A glutamate on a helix stands out at this site, where several residues of the starting nanobody gather around its carboxylate and the rest of its side chain. The target is an AsnC/Lrp ligand binding domain-containing transcription regulator from Rhodobacterales, possibly just one domain of the protein.

Target sequence: MSTCVFIQIRCKPGSTYKVAEDIALREFHSELYSTSGDYDLLMKAYIPSDEDVGKYINDHLLDIVGIERSLTTMTFKAF

Starting nanobody: QVQLQESGGGLVQAGGSLRLSCAASGTSFIIHIMGWYRQAPGKEREFVATITYYGTTKYADSVKGRFTISRDNAKNTVYLQMNSLKPEDTAVYYCAVLDLARREPAYWGQGTQVTVSS

The predicted pose of the binder on its target:
Amino acid sequence: MSTCVFIQIRCKPGSTYKVAEDIALREFHSELYSTSGDYDLLMKAYIPSDEDVGKYINDHLLDIVGIERSLTTMTFKAF
Amino acid sequence: QVQLQESGGGLVQAGGSLRLSCAASGTSFIIHIMGWYRQAPGKEREFVATITYYGTTKYADSVKGRFTISRDNAKNTVYLQMNSLKPEDTAVYYCAVLDLARREPAYWGQGTQVTVSS
Repeated sequence: MSTCVFIQIRCKPGSTYKVAEDIALREFHSELYSTSGDYDLLMKAYIPSDEDVGKYINDHLLDIVGIERSLTTMTFKAF
Repeated sequence: QVQLQESGGGLVQAGGSLRLSCAASGTSFIIHIMGWYRQAPGKEREFVATITYYGTTKYADSVKGRFTISRDNAKNTVYLQMNSLKPEDTAVYYCAVLDLARREPAYWGQGTQVTVSS
């Protein structure tokens, strides 16, 4: 069983596509898009229900070179 | 549409080496992620290696240390150097382009046979 989260990622200038490629190799996201605004990428991901969400994201995502900050939105119900 | 053309397969003795090539054509866009998969008779297609446009690589555990993936971005060509080949490496090897947005293969080559005799 898994929890759906959305993650906005701000990248070091000029590195967004390299960061996106590196995310894809982690086999982490189900969907990934470049976006306008304060963040550069929007990711949809499923986190195993028996994992600490914050630790899981930190361990599987946030060590990628070029990520400056991220914002995770937890979800409660899919309609 | 992306077209993928593999070459370099063949018959080789165990312990030997082969180098596979796969040229991509039919697009002016950057091909972000290219890779190799393989399928042995009676088995499911399995991941072998991927490489990104910017050079990050990933390997299946069964080939790590023996196989090396590389690419020439100017030619839109990906290579698989296969060293220390074993009979269990015998399979049809497929080149693939992965959809970055959904992390799944979007285009496949026709495959090239690799046979490793003991």

All structures and binding changes here are computed, and none is measured in the lab. Numbering runs sequentially along each chain, without an antibody scheme.

The glutamate is target Glu21, and its helix also presents Tyr17, Lys18, Ala20, Asp22, Ala24 and Leu25. The binder's CDR1 and CDR2 face this helix, while CDR3 extends to a loop bearing Glu27 and His29 and a strand running from Ser30 to Tyr33. Each trial modifies the template, meaning the best design so far. Replaced residues are always the binder's, and their contact partners are the target's.

Trial 1 changes Thr52 to Arg, Arg102 to Asn and Arg103 to Tyr. Thr52 hydrogen-bonds to Glu21 and rests against Leu25, Arg102 grazes the stretch from His29 to Tyr33, and Arg103 lies along Ala24, Glu27 and His29, bonding to the His29 backbone. The variant badly underperforms in silico, and the template stays. No reliable pose emerges. Arginine may be too long for the space Thr52 fills, but the replacements cannot be judged separately.

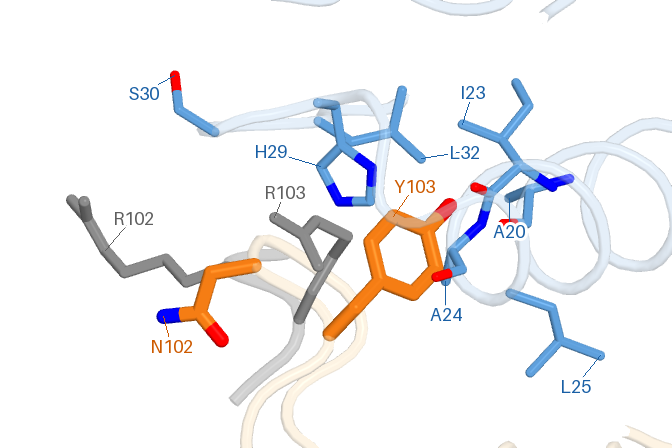
Arg103 to Tyr and Arg102 to Asn, overlaid on the earlier pose near target Ala24, His29 and Ser30, with old side chains gray, new ones orange and target residues blue. Here and below, any dashes link polar atoms that lie close in one sampled model; the text counts only contacts that most of the models share.

Trial 2 combines Thr56 to Ser, Ala101 to Tyr and Arg103 to Pro. Thr56 bonds to Asp22 and touches Leu25, Ala101 pairs backbone to backbone with Leu32, and Arg103 holds the His29 backbone. The calculation favors the set, which becomes the template. Ser56 and Tyr101 preserve those hydrogen bonds, while Pro103 sits against Glu27 and His29 without one. Proline may stiffen CDR3 usefully, though the credit is shared.

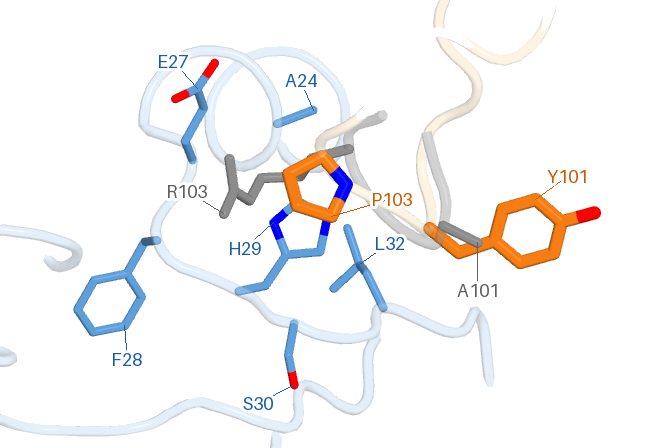
Ala101 to Tyr and Arg103 to Pro beside target Glu27, His29 and Leu32.

Trial 3 takes Lys58 to Arg in CDR2, where the lysine bonds to the Leu25 backbone. Predicted binding is about the same, so lysine remains. Arginine retains that bond, leans on Leu25 and Glu27 and forms a salt bridge with Glu27, and binder Ile33 settles against Ala24. These added contacts bring no evident benefit.

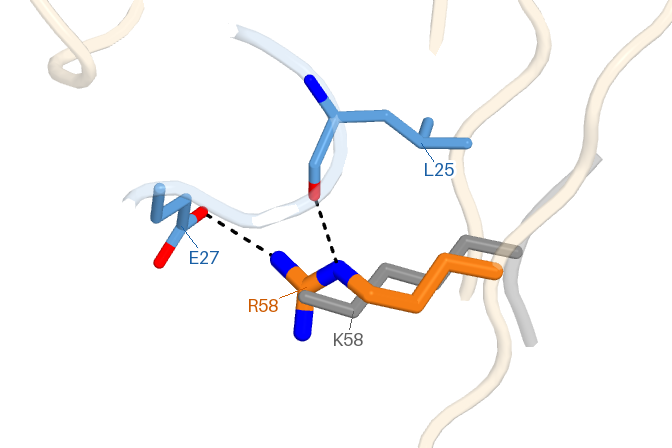
Lys58 to Arg with target Leu25 and Glu27.

Trial 4 changes Ile33 to Leu in CDR1, where isoleucine only brushes Glu21, Ala24 and Leu25. This is expected to help and is carried forward. Leucine fits against Glu21 and Ala24, binder Thr50 and Lys58 close on Leu25, and binder Leu100 reaches Tyr17. Moving the branch one carbon outward probably lets the helix seat more snugly.

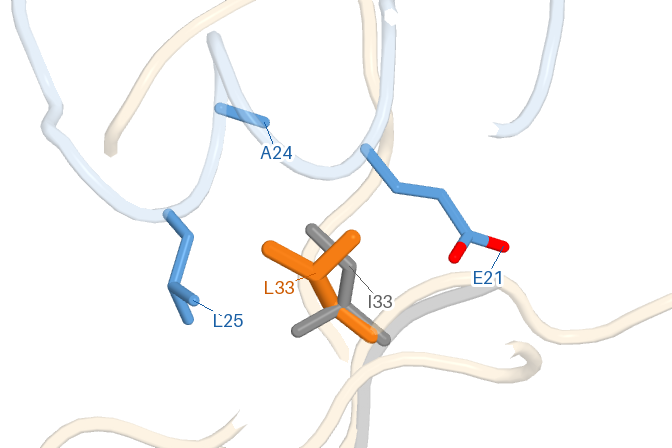
Ile33 to Leu facing target Glu21, Ala24 and Leu25.

Trial 5 pairs Thr52 to Leu with Ser56 to Asp. The old hydroxyls bond to Glu21 and Asp22, respectively. The pair is strongly disfavored by the calculation and is dropped. The complex cannot be modelled with confidence. Leucine has no hydroxyl to offer Glu21, and aspartate would put negative charge beside Asp22, so either could be responsible.

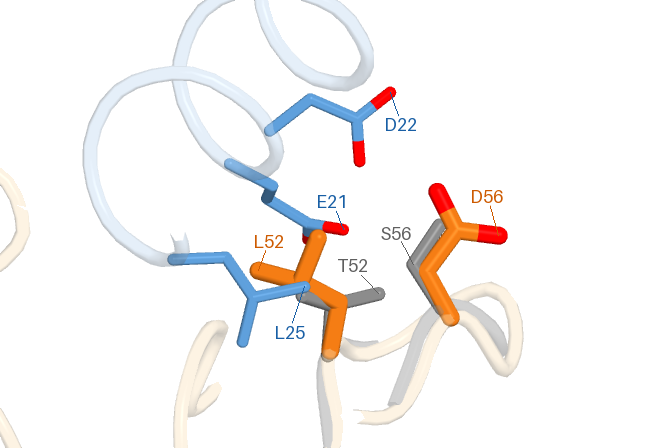
Thr52 to Leu and Ser56 to Asp, overlaid on the earlier pose by target Glu21, Asp22 and Leu25.

Trial 6 revisits Lys58 to Arg, together with Glu104 to Gly. Lys58 touches Leu25 and bonds to its backbone, while Glu104 in CDR3 has no lasting partner. The variant outperforms the template in silico and succeeds it. Arg58 adds the Glu27 salt bridge, and Gly104 just grazes Glu27. Arginine alone was neutral on an earlier template, so removing an acid near this acidic surface may be what matters, alone or in concert with it.

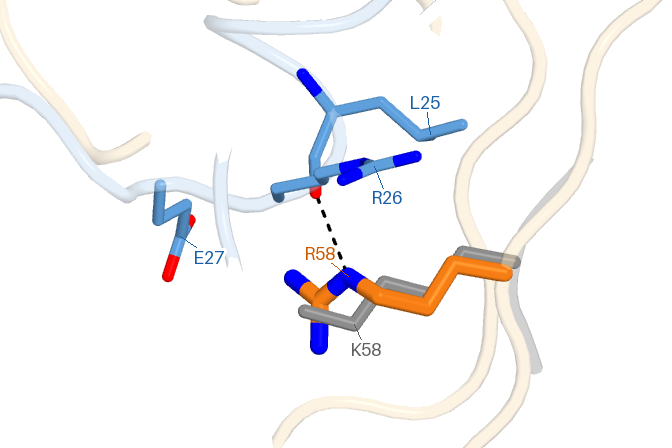
Lys58 to Arg near target Leu25, Arg26 and Glu27.

Trial 7 changes Tyr53 to Phe, at a CDR2 position that bonds to Glu21 through its backbone. The calculation shows no real preference, and tyrosine stays. Phenylalanine makes the same bond, which suggests that the ring hydroxyl contributes little.

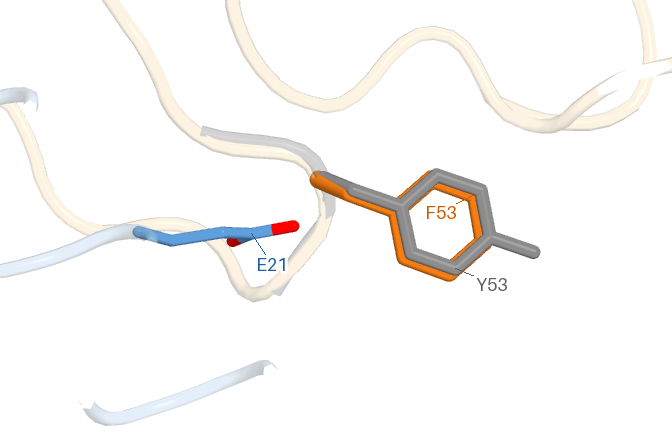
Tyr53 to Phe next to target Glu21.

Trial 8 introduces Ser56 to Phe and Pro103 to Thr. Ser56 bonds to Asp22, and Pro103 nestles against Glu27, His29 and Ser30. Together they are expected to hurt greatly, and neither is kept. Phe56 meets Lys18 but gives up the Asp22 bond. Thr103 touches Glu27 and bonds to the His29 backbone, yet loses Ser30. The missing hydroxyl and the missing proline ring are both plausible causes.

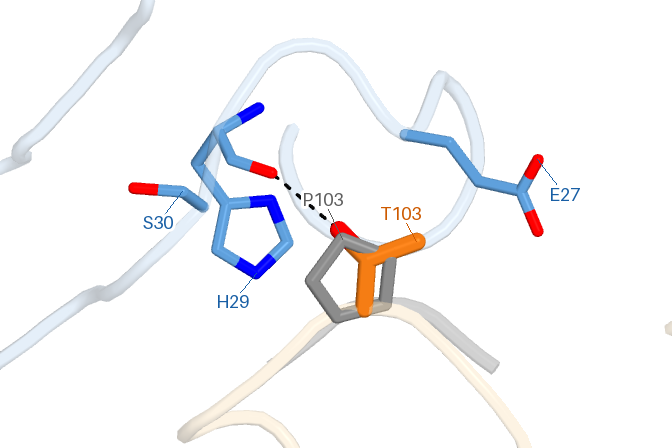
Pro103 to Thr with target Glu27, His29 and Ser30.

Trial 9 takes Leu100 to Ile in CDR3. Leucine lies against Tyr17, Ala20 and Glu21, and its backbone bonds to His29. The isomer underperforms in silico, so leucine is retained. Isoleucine keeps the backbone bond and Ala20 but trades Tyr17 and Glu21 for Ala24. Neighbouring binder Tyr101 also loses its Glu31 contact and its hydrogen bond to Tyr33. Branching close to the backbone may shift the loop.

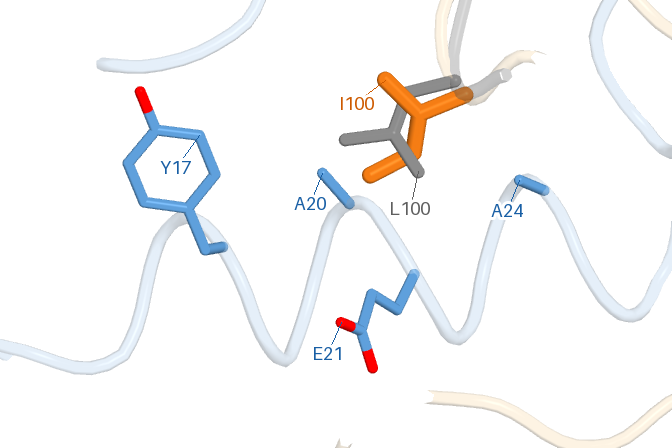
Leu100 to Ile among target Tyr17, Ala20, Glu21 and Ala24.

Trial 10 makes the replacements Tyr54 to Val, Arg58 to Tyr and Leu98 to Val. Tyr54 covers Tyr17, Lys18 and Glu21, Arg58 engages Leu25 and Glu27, and Leu98 skims Glu27. The calculation heavily disfavors the variant, leaving the template in place. No dependable binding mode appears. Losing a broad aromatic surface along with a salt bridge could explain this, though no replacement is isolated.

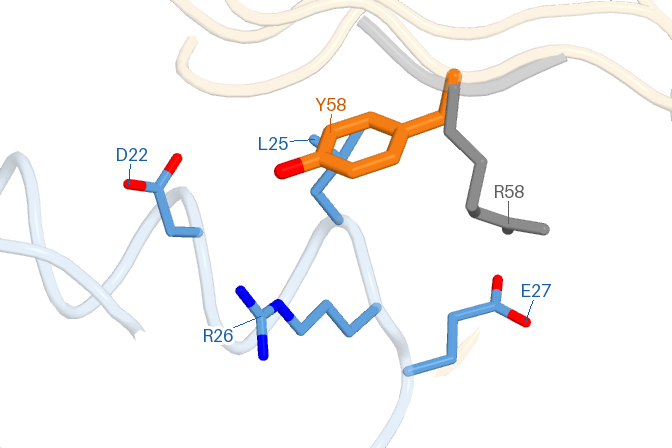
Arg58 to Tyr, overlaid on the earlier pose near target Leu25, Arg26 and Glu27.

Trial 11 changes Thr50 to Ala, Leu100 to Val and Tyr101 to Phe. Thr50 touches Leu25, Leu100 rests on the helix, and Tyr101 lies against Glu31 and Tyr33, hydrogen-bonding to the latter. This combination falls far behind in silico and is set aside. Ala50 hardly reaches Leu25, and Val100 shifts toward Ala24 as isoleucine did. Phe101 keeps the Leu32 backbone pairing but meets Tyr17 and Leu32 instead, with no bond to Tyr33. Several losses probably add up.

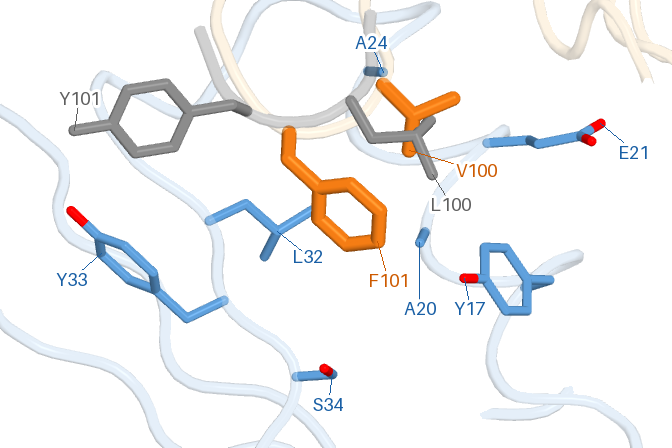
Tyr101 to Phe and Leu100 to Val near target Tyr17, Ala20, Leu32 and Tyr33.

Trial 12 tests Pro103 to Arg, restoring the starting residue where proline meets Glu27, His29 and Ser30. The reversion is expected to hurt, and proline stays. Arginine touches Glu27 and bonds to its backbone but leaves His29 and Ser30. The compact, rigid ring seems to suit this spot better than a flexible cation.

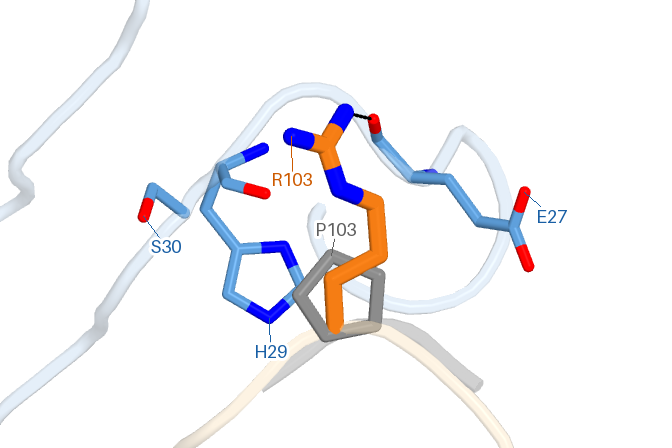
Pro103 to Arg beside target Glu27, His29 and Ser30.

Trial 13 changes Gly104 to Val, where glycine makes only glancing contact with Glu27. The calculation disfavors valine, so glycine remains. Val104 finds no stable partner. Binder Pro103 moves from Ser30 to Ala24, Tyr101 gains a backbone bond to His29, and Arg58 leans on Glu27. The loop may need glycine's backbone freedom, since the contacts give no clear explanation.

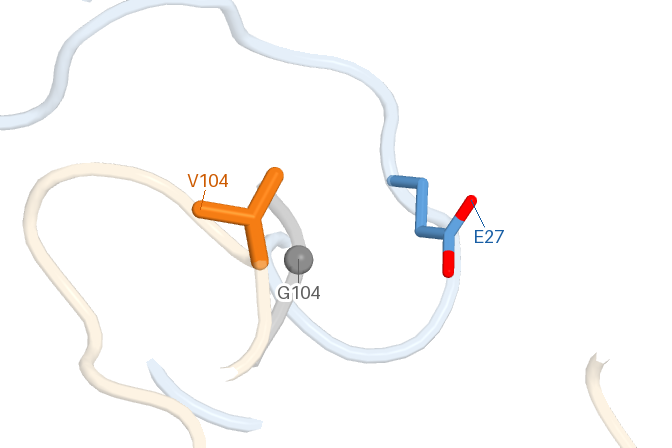
Gly104 to Val near target Glu27.

Trial 14 couples Thr52 to Asn with Asp99 to Phe. Thr52 bonds to Glu21 and touches Leu25, while Asp99 in CDR3 lightly brushes Ala24. The variant underperforms by a wide margin in silico and is discarded. Its placement on the target is uncertain. Asparagine can donate a hydrogen bond but may lack threonine's fit, or the new ring may disturb CDR3.

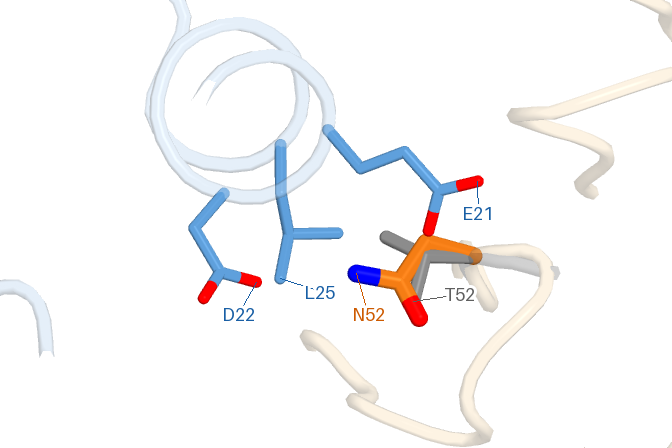
Thr52 to Asn, overlaid on the earlier pose by target Glu21, Asp22 and Leu25.

Trial 15 takes Leu100 to Met, again at the residue facing Tyr17, Ala20 and Glu21. It is expected neither to help nor to hurt, and leucine stays. Methionine keeps Ala20, Glu21 and the His29 backbone bond, exchanging Tyr17 for Ala24. Losing Tyr17 therefore seems an unlikely explanation for the isoleucine result, which better fits early branching or the lost Glu21 contact.

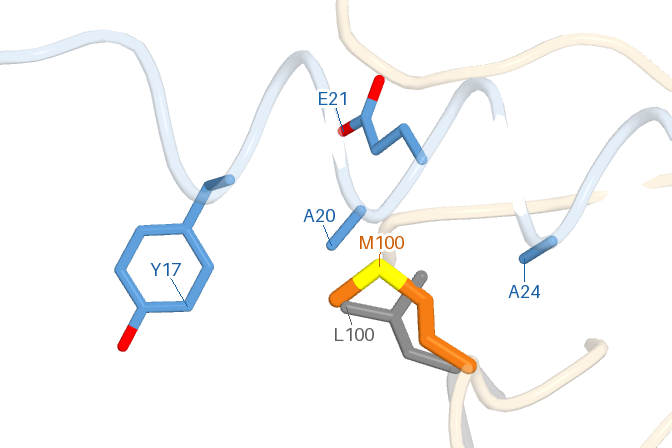
Leu100 to Met among target Tyr17, Ala20, Glu21 and Ala24.

Trial 16 combines Leu33 to Met, Thr50 to Trp and Tyr54 to Leu. Leu33 touches Glu21 and Ala24, Thr50 meets Leu25, and Tyr54 spans Tyr17, Lys18 and Glu21. The set is sharply disfavored by the calculation and is not adopted. No trustworthy pose results. Tryptophan may crowd Leu25, and leucine may cover the helix less well than tyrosine.

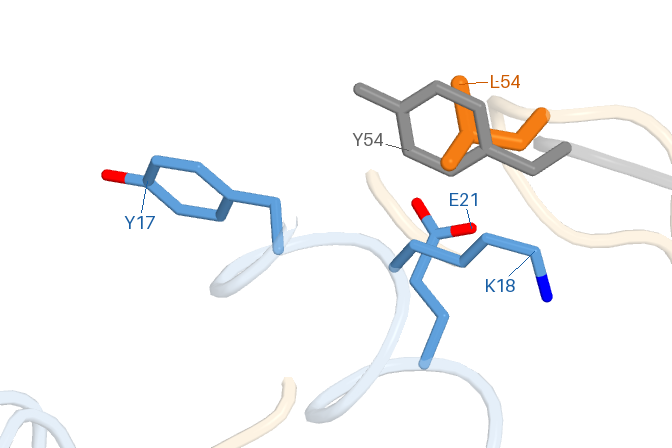
Tyr54 to Leu by target Tyr17, Lys18 and Glu21.

The best design is the template from trial 6, carrying Leu33, Ser56, Arg58, Tyr101, Pro103 and Gly104. It far outperforms the starting nanobody in silico, with a moderately confident predicted interface.

Final sequence: QVQLQESGGGLVQAGGSLRLSCAASGTSFIIHLMGWYRQAPGKEREFVATITYYGSTRYADSVKGRFTISRDNAKNTVYLQMNSLKPEDTAVYYCAVLDLYRPGPAYWGQGTQVTVSS

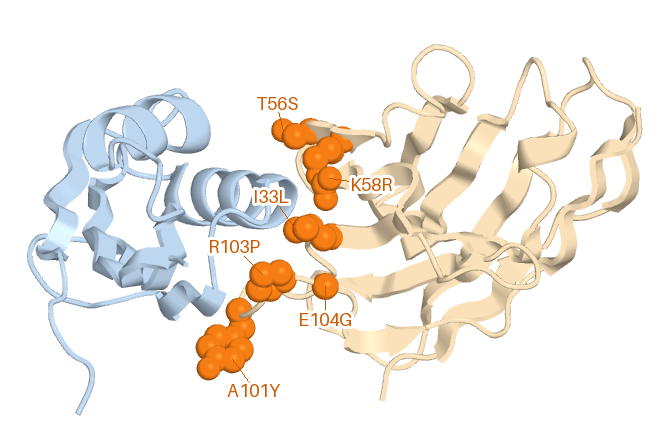
The final complex, with the target pale blue, the binder pale orange and side chains that differ from the start as orange spheres.

The predictions favor a binder that surrounds target Glu21, with hydrogen bonds from the binder's His32, Thr52 and the backbone at 53 and 54. Along the helix they favor leucine at binder position 33 and leucine or methionine at 100, with isoleucine poorer at both. Position 53 accepts tyrosine or phenylalanine. Thr50, Thr52, Tyr54 and a small hydroxyl at 56 facing target Asp22 look worth preserving, although the setbacks there all involve combined replacements.

Toward the target's loop and strand, the preferred design places a cation at 58 near Glu27, Tyr101 against Glu31, Leu32 and Tyr33, and Arg102 in a salt bridge with Glu31, followed by Pro103 and Gly104. The calculation argues against arginine at 103 and valine at 104 and, more tentatively, against bulk at 50, 52 or 56 and acidic side chains near the target's carboxylates.